The starting design is a 120-residue nanobody against the negative regulator GrlR from Acinetobacter.

Target: MKDGIFYVVFRNSGHGFGEGTVVINNNKINGGDPNHTYSGHIEDNLVKLTVHKHRKSALSIFDQESNYRINLTFQESGFGFSLKGHVEDNQNITIEADAKFIGELAI

Starting design: QVQLQESGGGLVQAGGSLRLSCAASGSNGYFYYWGWYRQAPGKQRELVAHSIRDFPDKYADSVKGRFTISRDNAKNTVYLQMNSLKPEDTAVYYCNAYRRIDFGRWASYWGQGTQVTVSS

Folding the sequences together gives this model.
Amino acid sequence: MKDGIFYVVFRNSGHGFGEGTVVINNNKINGGDPNHTYSGHIEDNLVKLTVHKHRKSALSIFDQESNYRINLTFQESGFGFSLKGHVEDNQNITIEADAKFIGELAI
Amino acid sequence: QVQLQESGGGLVQAGGSLRLSCAASGSNGYFYYWGWYRQAPGKQRELVAHSIRDFPDKYADSVKGRFTISRDNAKNTVYLQMNSLKPEDTAVYYCNAYRRIDFGRWASYWGQGTQVTVSS
């Protein structure tokens, strides 16, 4: 993944949907949306994220958890990246995401 | 109440074509995401194609070059053109859609499915 600012949409197969912004810098990922923050890193084609729910919302993918980890694999796809994975401790909770480059980082 | 209704399924010979439609009723809201999923007997449901506002359309590897997703936002309808159909495309096809209802809140909808059967 190249460094930059990305717009992300994510979903859990009909259970939940969200959109957010992430910053990728030197294999580190940080970002958020109206309900969550994301932080983690990239190793090869694997993204390891911690998701923290910062807002009480019925729209969280995993309503009762304050923090959870997700592991995503990614591949380059046209204008961005496609990502697919699971909550680390629950293989039944699948996550799909799509990321689009929207800007360069400040120097 | 928002409801999604699929149509256009049926029986077709291998190499043939079908066009699926999925129309939303009960709302004039805009749907940010439309997806087509399919489920064959004894298998897990899989993504076939999706259309996300401001993103390129995405396809499963098994259908790239054969299937095309499109949408008509004025009619709250999504389509799936399926060409060069193969027996392994046999499944129940479901549409899924998401719409924003408030800041940080989204509603999810599923259709009841339409059967596609491809005979060899």
């Amino acid at each position: 993944m190249k460094d930059g600012i990305f717009y992300v949409v994510f979903r859990n197969s009909g259970h939940g949907f969200g959109e957010g912004t992430v910053v990728i810098n030197n294999n580190k990922i940080n970002g958020g949306d109206p309900n969550h923050t994301y932080s983690g890193h990239i190793e090869d084609n694997l993204v390891k994220l911690t998701v923290h729910k910062h807002r009480k919302s019925a729209l969280s993918i995993f309503d009762q958890e304050s923090n959870y980890r997700i592991n995503l694999t990614f591949q380059e796809s046209g204008f961005g990246f496609s990502l697919k994975g699971h909550v680390e401790d629950n293989q039944n909770i699948t996550i799909e995401a799509d990321a689009k480059f929207i800007g360069e980082l400040a120097i | 109440q928002v409801q999604l209704q699929e149509s256009g399924g049926g029986l077709v010979q291998a190499g043939g074509s079908l066009r699926l439609s999925c129309a939303a009723s009960g709302s004039n809201g805009y749907f940010y995401y439309w997806g087509w999923y399919r489920q064959a007997p004894g298998k897990q449901r899989e993504l076939v194609a999706h259309s996300i506002r401001d993103f390129p359309d995405k396809y499963a590897d098994s259908v790239k070059g054969r299937f095309t997703i499109s949408r008509d936002n004025a009619k709250n309808t999504v389509y799936l053109q399926m060409n060069s159909l193969k027996p392994e495309d046999t499944a129940v096809y479901y549409c899924n859609a998401y719409r924003r209802i408030d800041f940080g809140r989204w509603a999810s909808y599923w259709g009841q499915g339409t059967q596609v059967t491809v005979s060899s």

The structures here are modeled, so read every binding effect as a prediction, not a measurement. Numbering is sequential along each chain, with no antibody scheme.

The binder lies across the target's strands. Its Y32 and Y33 (CDR1) and Y98 and W106 (CDR3) gather around target F17. In CDR2, F55 covers a patch that includes target Y7 and V9, while in CDR3, R100 forms a salt bridge with target E19.

## Mutant 1

W106F shrinks a ring resting on target F17 and E19. The predicted verdict is no real gain or loss, so the starting design stays. Phenylalanine keeps those contacts and adds target G18, suggesting that the smaller ring suffices.

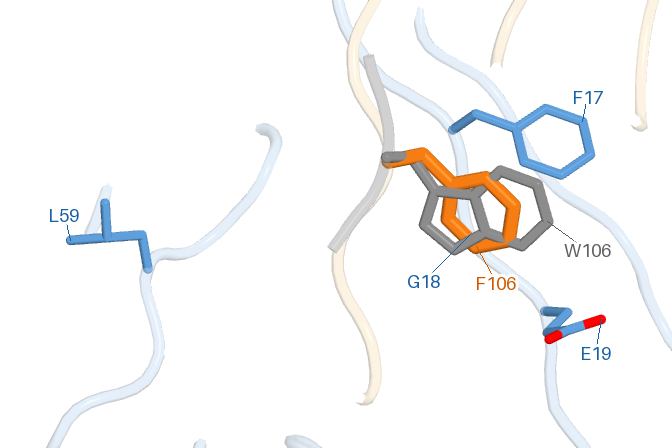
W106F by target F17, G18 and E19, with the old side chain gray, the new one orange and target residues blue. Throughout, dashed lines are the polar contacts of just the one model drawn; the discussion ignores those that don't recur across predictions.

## Mutant 2

Y33M replaces a ring on target R11 and F17, D54G alters a residue whose backbone bonds to target K100, and K58D reverses a positive charge near R11. In this model, binding appears far worse. No reliable pose emerges, and losing the ring may outweigh any relief of charge repulsion.

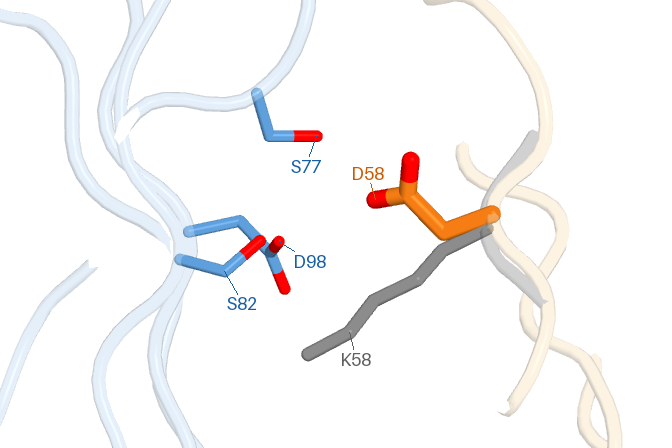
K58D, overlaid on the earlier pose, with target S77, S82 and D98.

## Mutant 3

Y33K puts a charge by target R11 and F17, F103R replaces a ring on target P34, and S108Y enlarges a serine hydrogen-bonded to target G14. In silico, affinity should fall sharply. The binder's placement is uncertain, though lysine beside R11 could be repulsive.

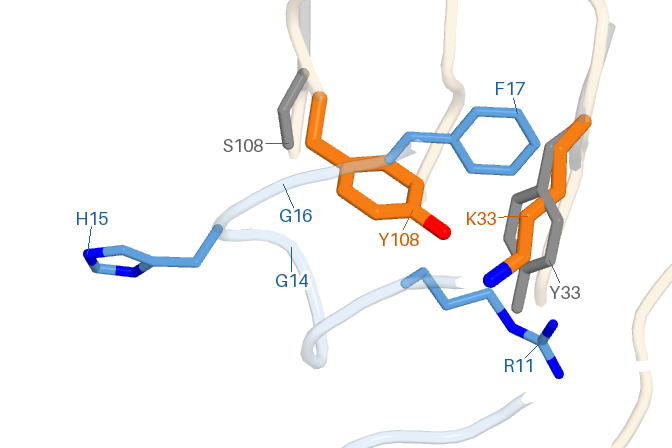
Y33K and S108Y, overlaid on the earlier pose, with target R11, G14 and F17.

## Mutant 4

Y32F removes a hydroxyl from a residue hydrogen-bonded to target Y7, while D54L, P56S and Y98H change residues touching target K100, F79 and F17, respectively. Calculations indicate that the set strongly disfavors complex formation. Without a dependable pose, the cause stays open.

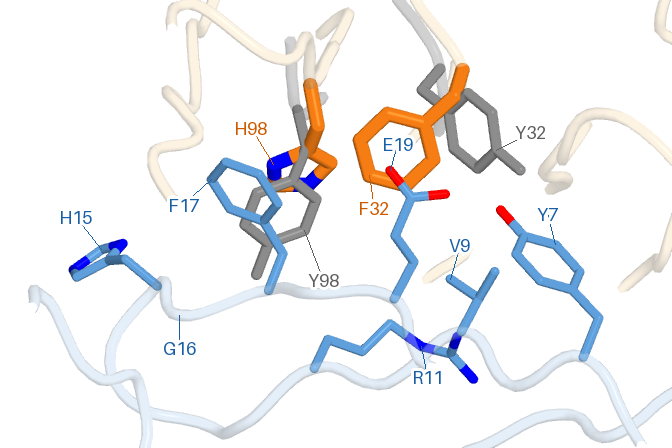
Y98H and Y32F near target Y7, R11 and F17.

## Mutant 5

D54N and S108F alter hydrogen-bond partners of target K100 and G14, and R100V removes the charge paired with target E19. The edits are expected to weaken the complex greatly. The model settles on no clear arrangement; the lost salt bridge is a plausible contributor.

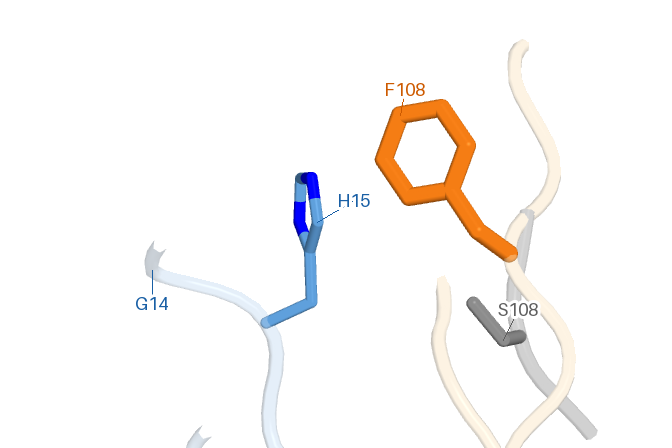
S108F beside target G14 and H15.

## Mutant 6

Y32W and Y98R replace tyrosines on target F17, and D54E lengthens the residue at target K100. The predicted effect is strongly affinity-reducing. The new contacts cannot be trusted, but crowding at F17 or repulsion from target R11 might contribute.

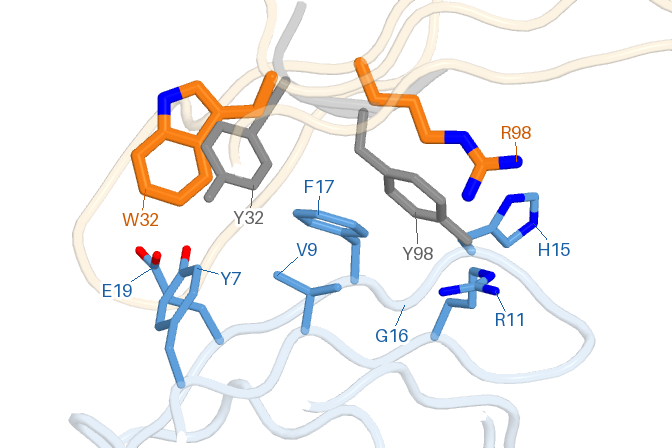
Y98R and Y32W near target Y7, R11 and F17.

## Mutant 7

Y32M replaces the tyrosine that hydrogen-bonds to target Y7 and leans on F17. This mutant is a keeper, predicted to bind better, and becomes the best design so far. Methionine gives up the hydrogen bond but stays on F17, where a flexible, nonpolar chain may fit more comfortably.

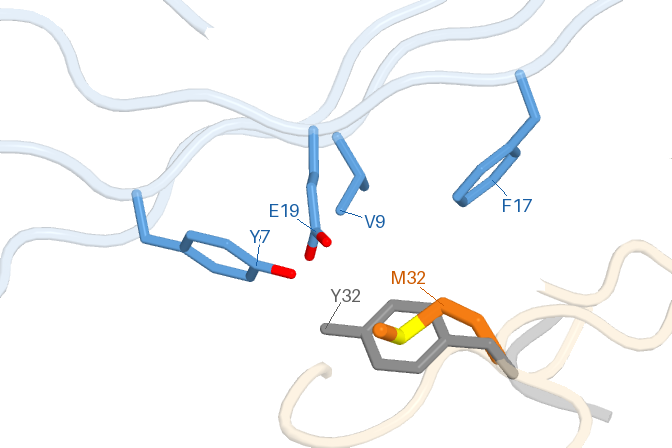
Y32M among target Y7, V9 and F17.

## Mutant 8

R105N changes a residue with no stable target contact, W106F trims the ring on target F17 to E19, and S108N alters a partner of target G14. In this model, binding appears better, and all three edits carry forward. Binder N105 gains a hydrogen bond to target N35 as binder G104 loses its own, while F106 and N108 keep their predecessors' contacts. W106F was about neutral earlier, so the other edits may matter more, but neither is isolated.

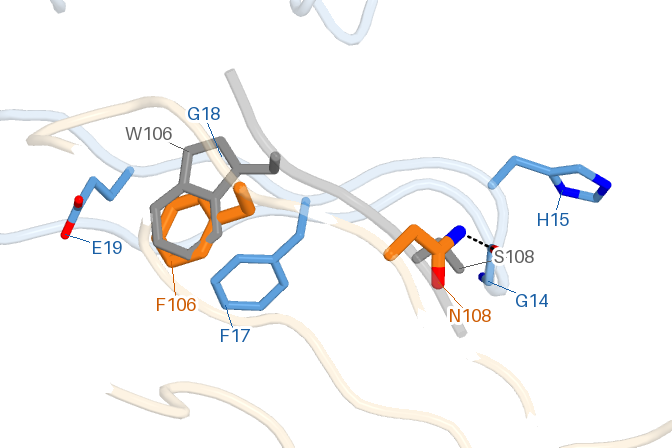
W106F and S108N along target G14, F17 and E19.

## Mutant 9

I52F enlarges a side chain nestled against target V9, R11 and F17. In silico, this should lower affinity severely. No convincing pose remains, suggesting that the space cannot take a rigid ring.

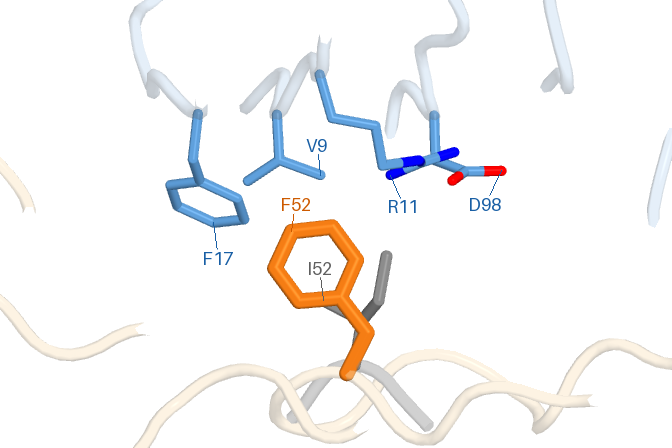
I52F against target V9, R11 and F17.

## Mutant 10

Y98F takes the hydroxyl from a tyrosine that hydrogen-bonds to the target backbone at G14 to G16. Calculations indicate a roughly neutral effect, and the edit is not kept. The ring lies along target G14 to F17, and binder G104 regains its bond to target N35, perhaps offsetting the lost bonds.

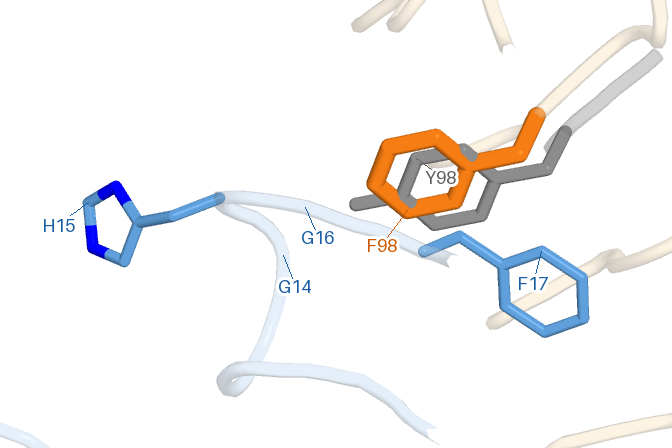
Y98F along target G14 to F17.

## Mutant 11

Y33I removes the ring on target R11 and F17, and H50E acidifies a residue grazing R11. F103K replaces the ring on target E19 and P34, and G104Y enlarges a glycine whose backbone bonds to E19. The complex is expected to be much weaker. Binder E50 forms a salt bridge with R11 but sits near the like charge of target D98, and binder Y104 reaches target P34 and R55. Binder I33 and I52 lose F17, and K103 only skims P34, so lost nonpolar contact probably outweighs the additions.

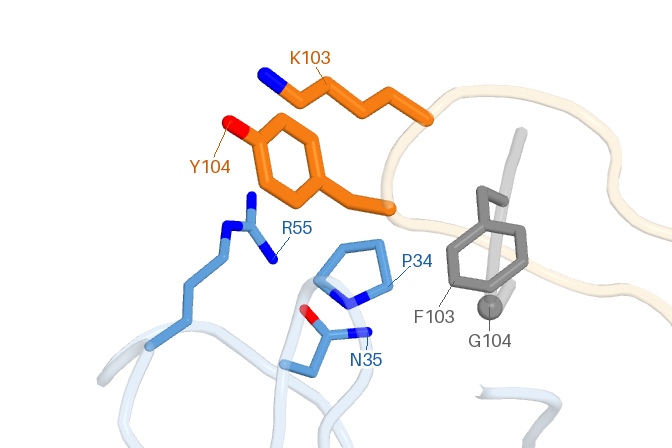
G104Y and F103K by target P34, N35 and R55, with the old binder overlaid on the new pose.

## Mutant 12

D54A trims a residue brushing target K100, F55W enlarges the ring on target Y7 and V9, and F106M removes the ring on target F17 to E19. The set is computed to be strongly affinity-reducing. Binder W55 adds target F79 and A54 makes a backbone bond to K100, but M106 retains only F17. Lost coverage there, or an oversized W55, could be responsible.

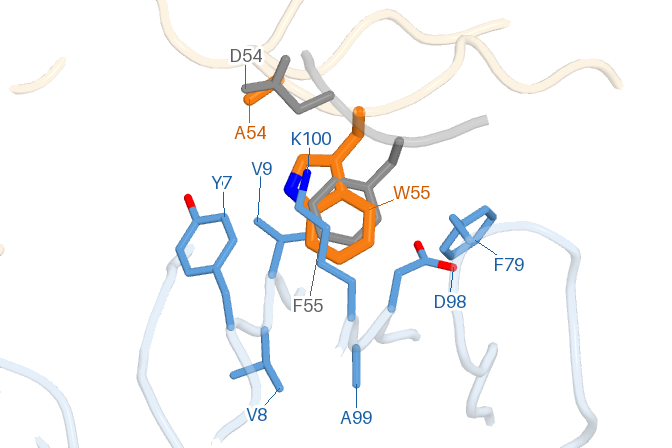
F55W and D54A by target Y7, V9, F79 and K100.

## Mutant 13

Y98N shortens the tyrosine lying along target G14 to F17. The prediction is little gain or loss, so tyrosine stays. Asparagine touches only F17, and binder G104 again bonds to target N35. The tyrosine's hydrogen bonds seem dispensable.

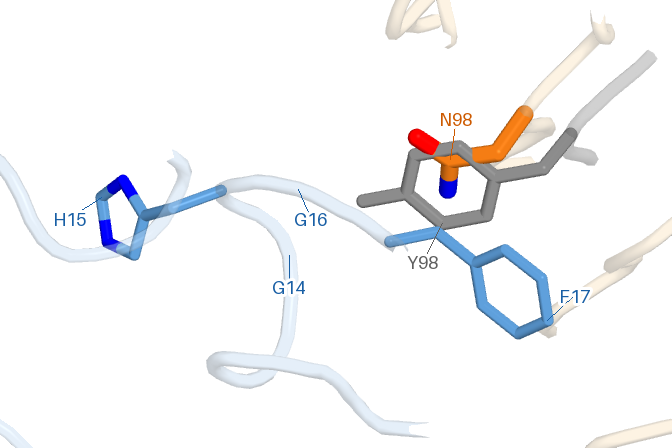
Y98N beside target G14 to F17.

## Mutant 14

Y33T and F103T remove rings from target F17 and P34, respectively, and R100M removes the charge facing target E19. In this model, the binder appears far worse at binding. It finds no well-defined position, plausibly because packing and charge pairing go together.

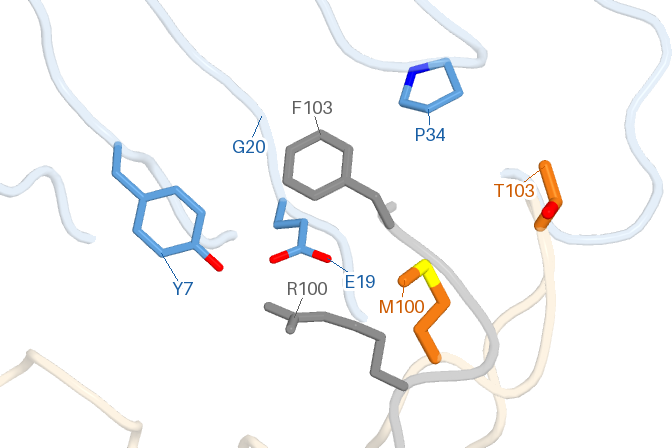
F103T and R100M, overlaid on the earlier pose, with target E19 and P34.

## Mutant 15

M32Q and Y33M change residues on target F17, D54K puts a positive charge near target K100, and N105Y replaces the hydrogen-bond partner of target N35. In silico, affinity should drop steeply. The pose is too uncertain for contacts to explain why.

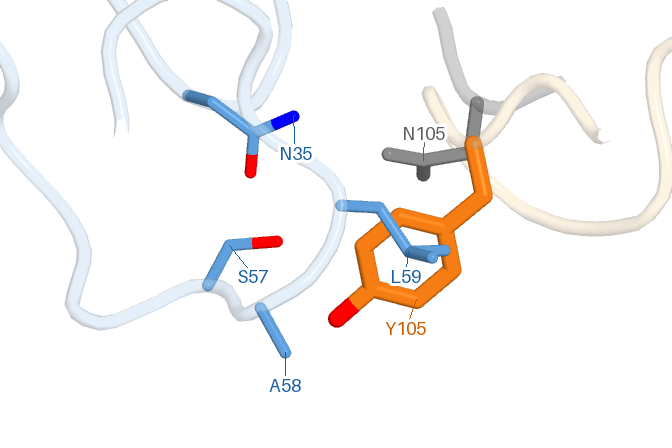
N105Y, overlaid on the earlier pose, with target N35, S57 and L59.

## Mutant 16

I52P replaces the side chain on target V9, R11 and F17, while D102S and G104Y alter residues that respectively graze and bond to target E19. Calculations indicate that complex formation is heavily disfavored. Binder Y104 reaches target P34 and R55, but N105 loses target N35 and P52 merely brushes target D98. Losing the isoleucine's packing is a likely factor.

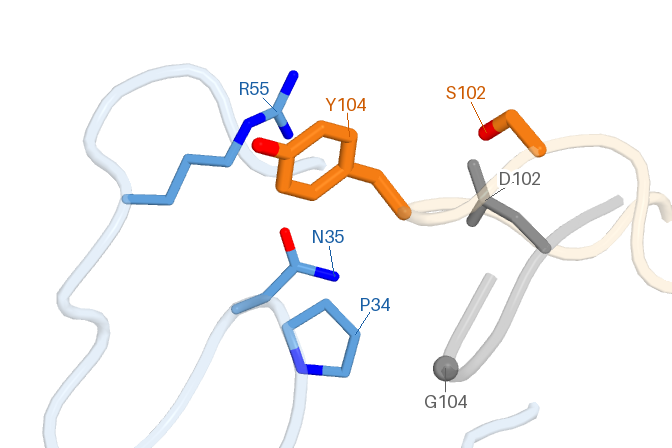
G104Y and D102S by target P34, N35 and R55, with the old binder overlaid on the new pose.

## Mutant 17

D102S removes an acid close to target E19, and F103W enlarges the ring on target E19 and P34. A107E changes a residue without lasting contact, and N108S restores serine by target G14. The edits are expected to strengthen the complex, and this becomes the best design so far. Binder W103 spreads onto target G20 and D33, while S102, E107 and S108 make no stable contacts. The broader ring may help, as may less repulsion from E19, but these effects are not separated.

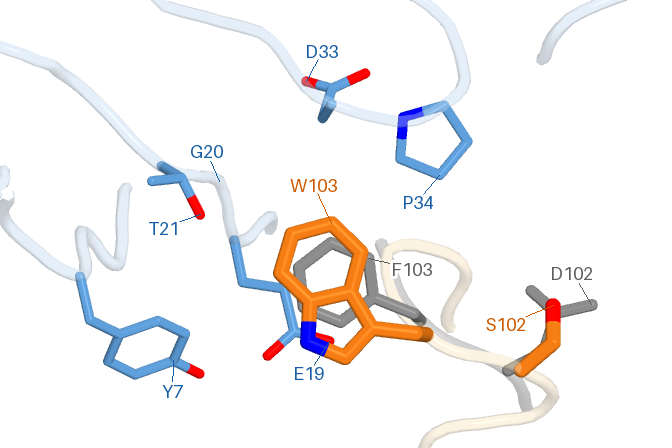
F103W and D102S near target E19, G20, D33 and P34.

## Mutant 18

F55S removes the ring on target Y7 and V9, Y98H and F106S change rings on target F17, and W103L shrinks the cover over target P34. This mutant is dropped, being predicted to bind far worse. It has no credible pose, probably because so much aromatic surface disappears at once.

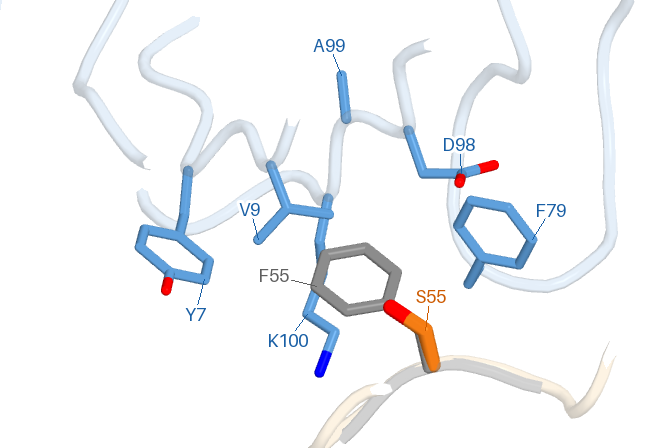
F55S, overlaid on the earlier pose, with target Y7, V9 and F79.

## Mutant 19

Y33A and F106V shrink rings on target F17, P56Q replaces the proline on target F79, and K58F removes a salt bridge to target E96. In this model, binding appears much poorer. Binder A33 and V106 still touch F17, but V106 misses target G18 and E19, and binder Q56 and F58 disengage. These losses probably add up.

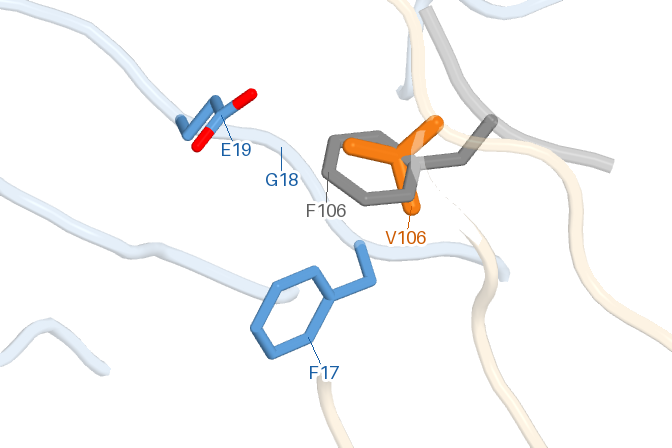
F106V beside target F17, G18 and E19.

## What GrlR wants from a binder

The overall best is mutant 17, predicted to bind far better than the start, with a confidently modeled interface. It carries Y32M, D102S, F103W, R105N, W106F and A107E.

Final design: QVQLQESGGGLVQAGGSLRLSCAASGSNGYFMYWGWYRQAPGKQRELVAHSIRDFPDKYADSVKGRFTISRDNAKNTVYLQMNSLKPEDTAVYYCNAYRRISWGNFESYWGQGTQVTVSS

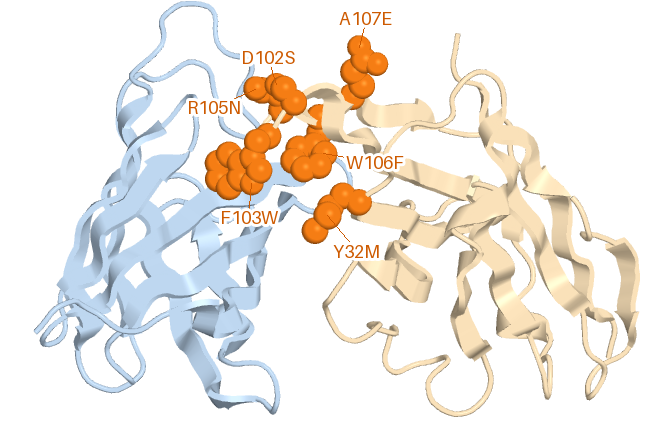
The final complex, with the target pale blue, the binder pale orange and side chains that differ from the start as orange spheres.

The predictions favor close nonpolar cover of the target's strands. Binder M32, Y33, I52 and F106 surround target F17, binder F55 covers target Y7 and V9, and binder W103 spans target E19, G20, D33 and P34. Methionine at 32 is the only gain traced to a single edit. Position 52 prefers isoleucine to phenylalanine, 106 accepts phenylalanine or tryptophan, and 98 tolerates phenylalanine or asparagine. The favored design also has polar pairings: binder R100, K58 and N105 with target E19, E96 and N35, respectively.

The predictions argue against a bulky ring at binder position 52 and against removing several interface rings together. Every mutant that replaces binder Y33 or R100, or makes 103 or 106 nonaromatic, fares far worse, though always alongside other edits. A new salt bridge or extra contact elsewhere does not rescue predicted binding when the central packing is lost.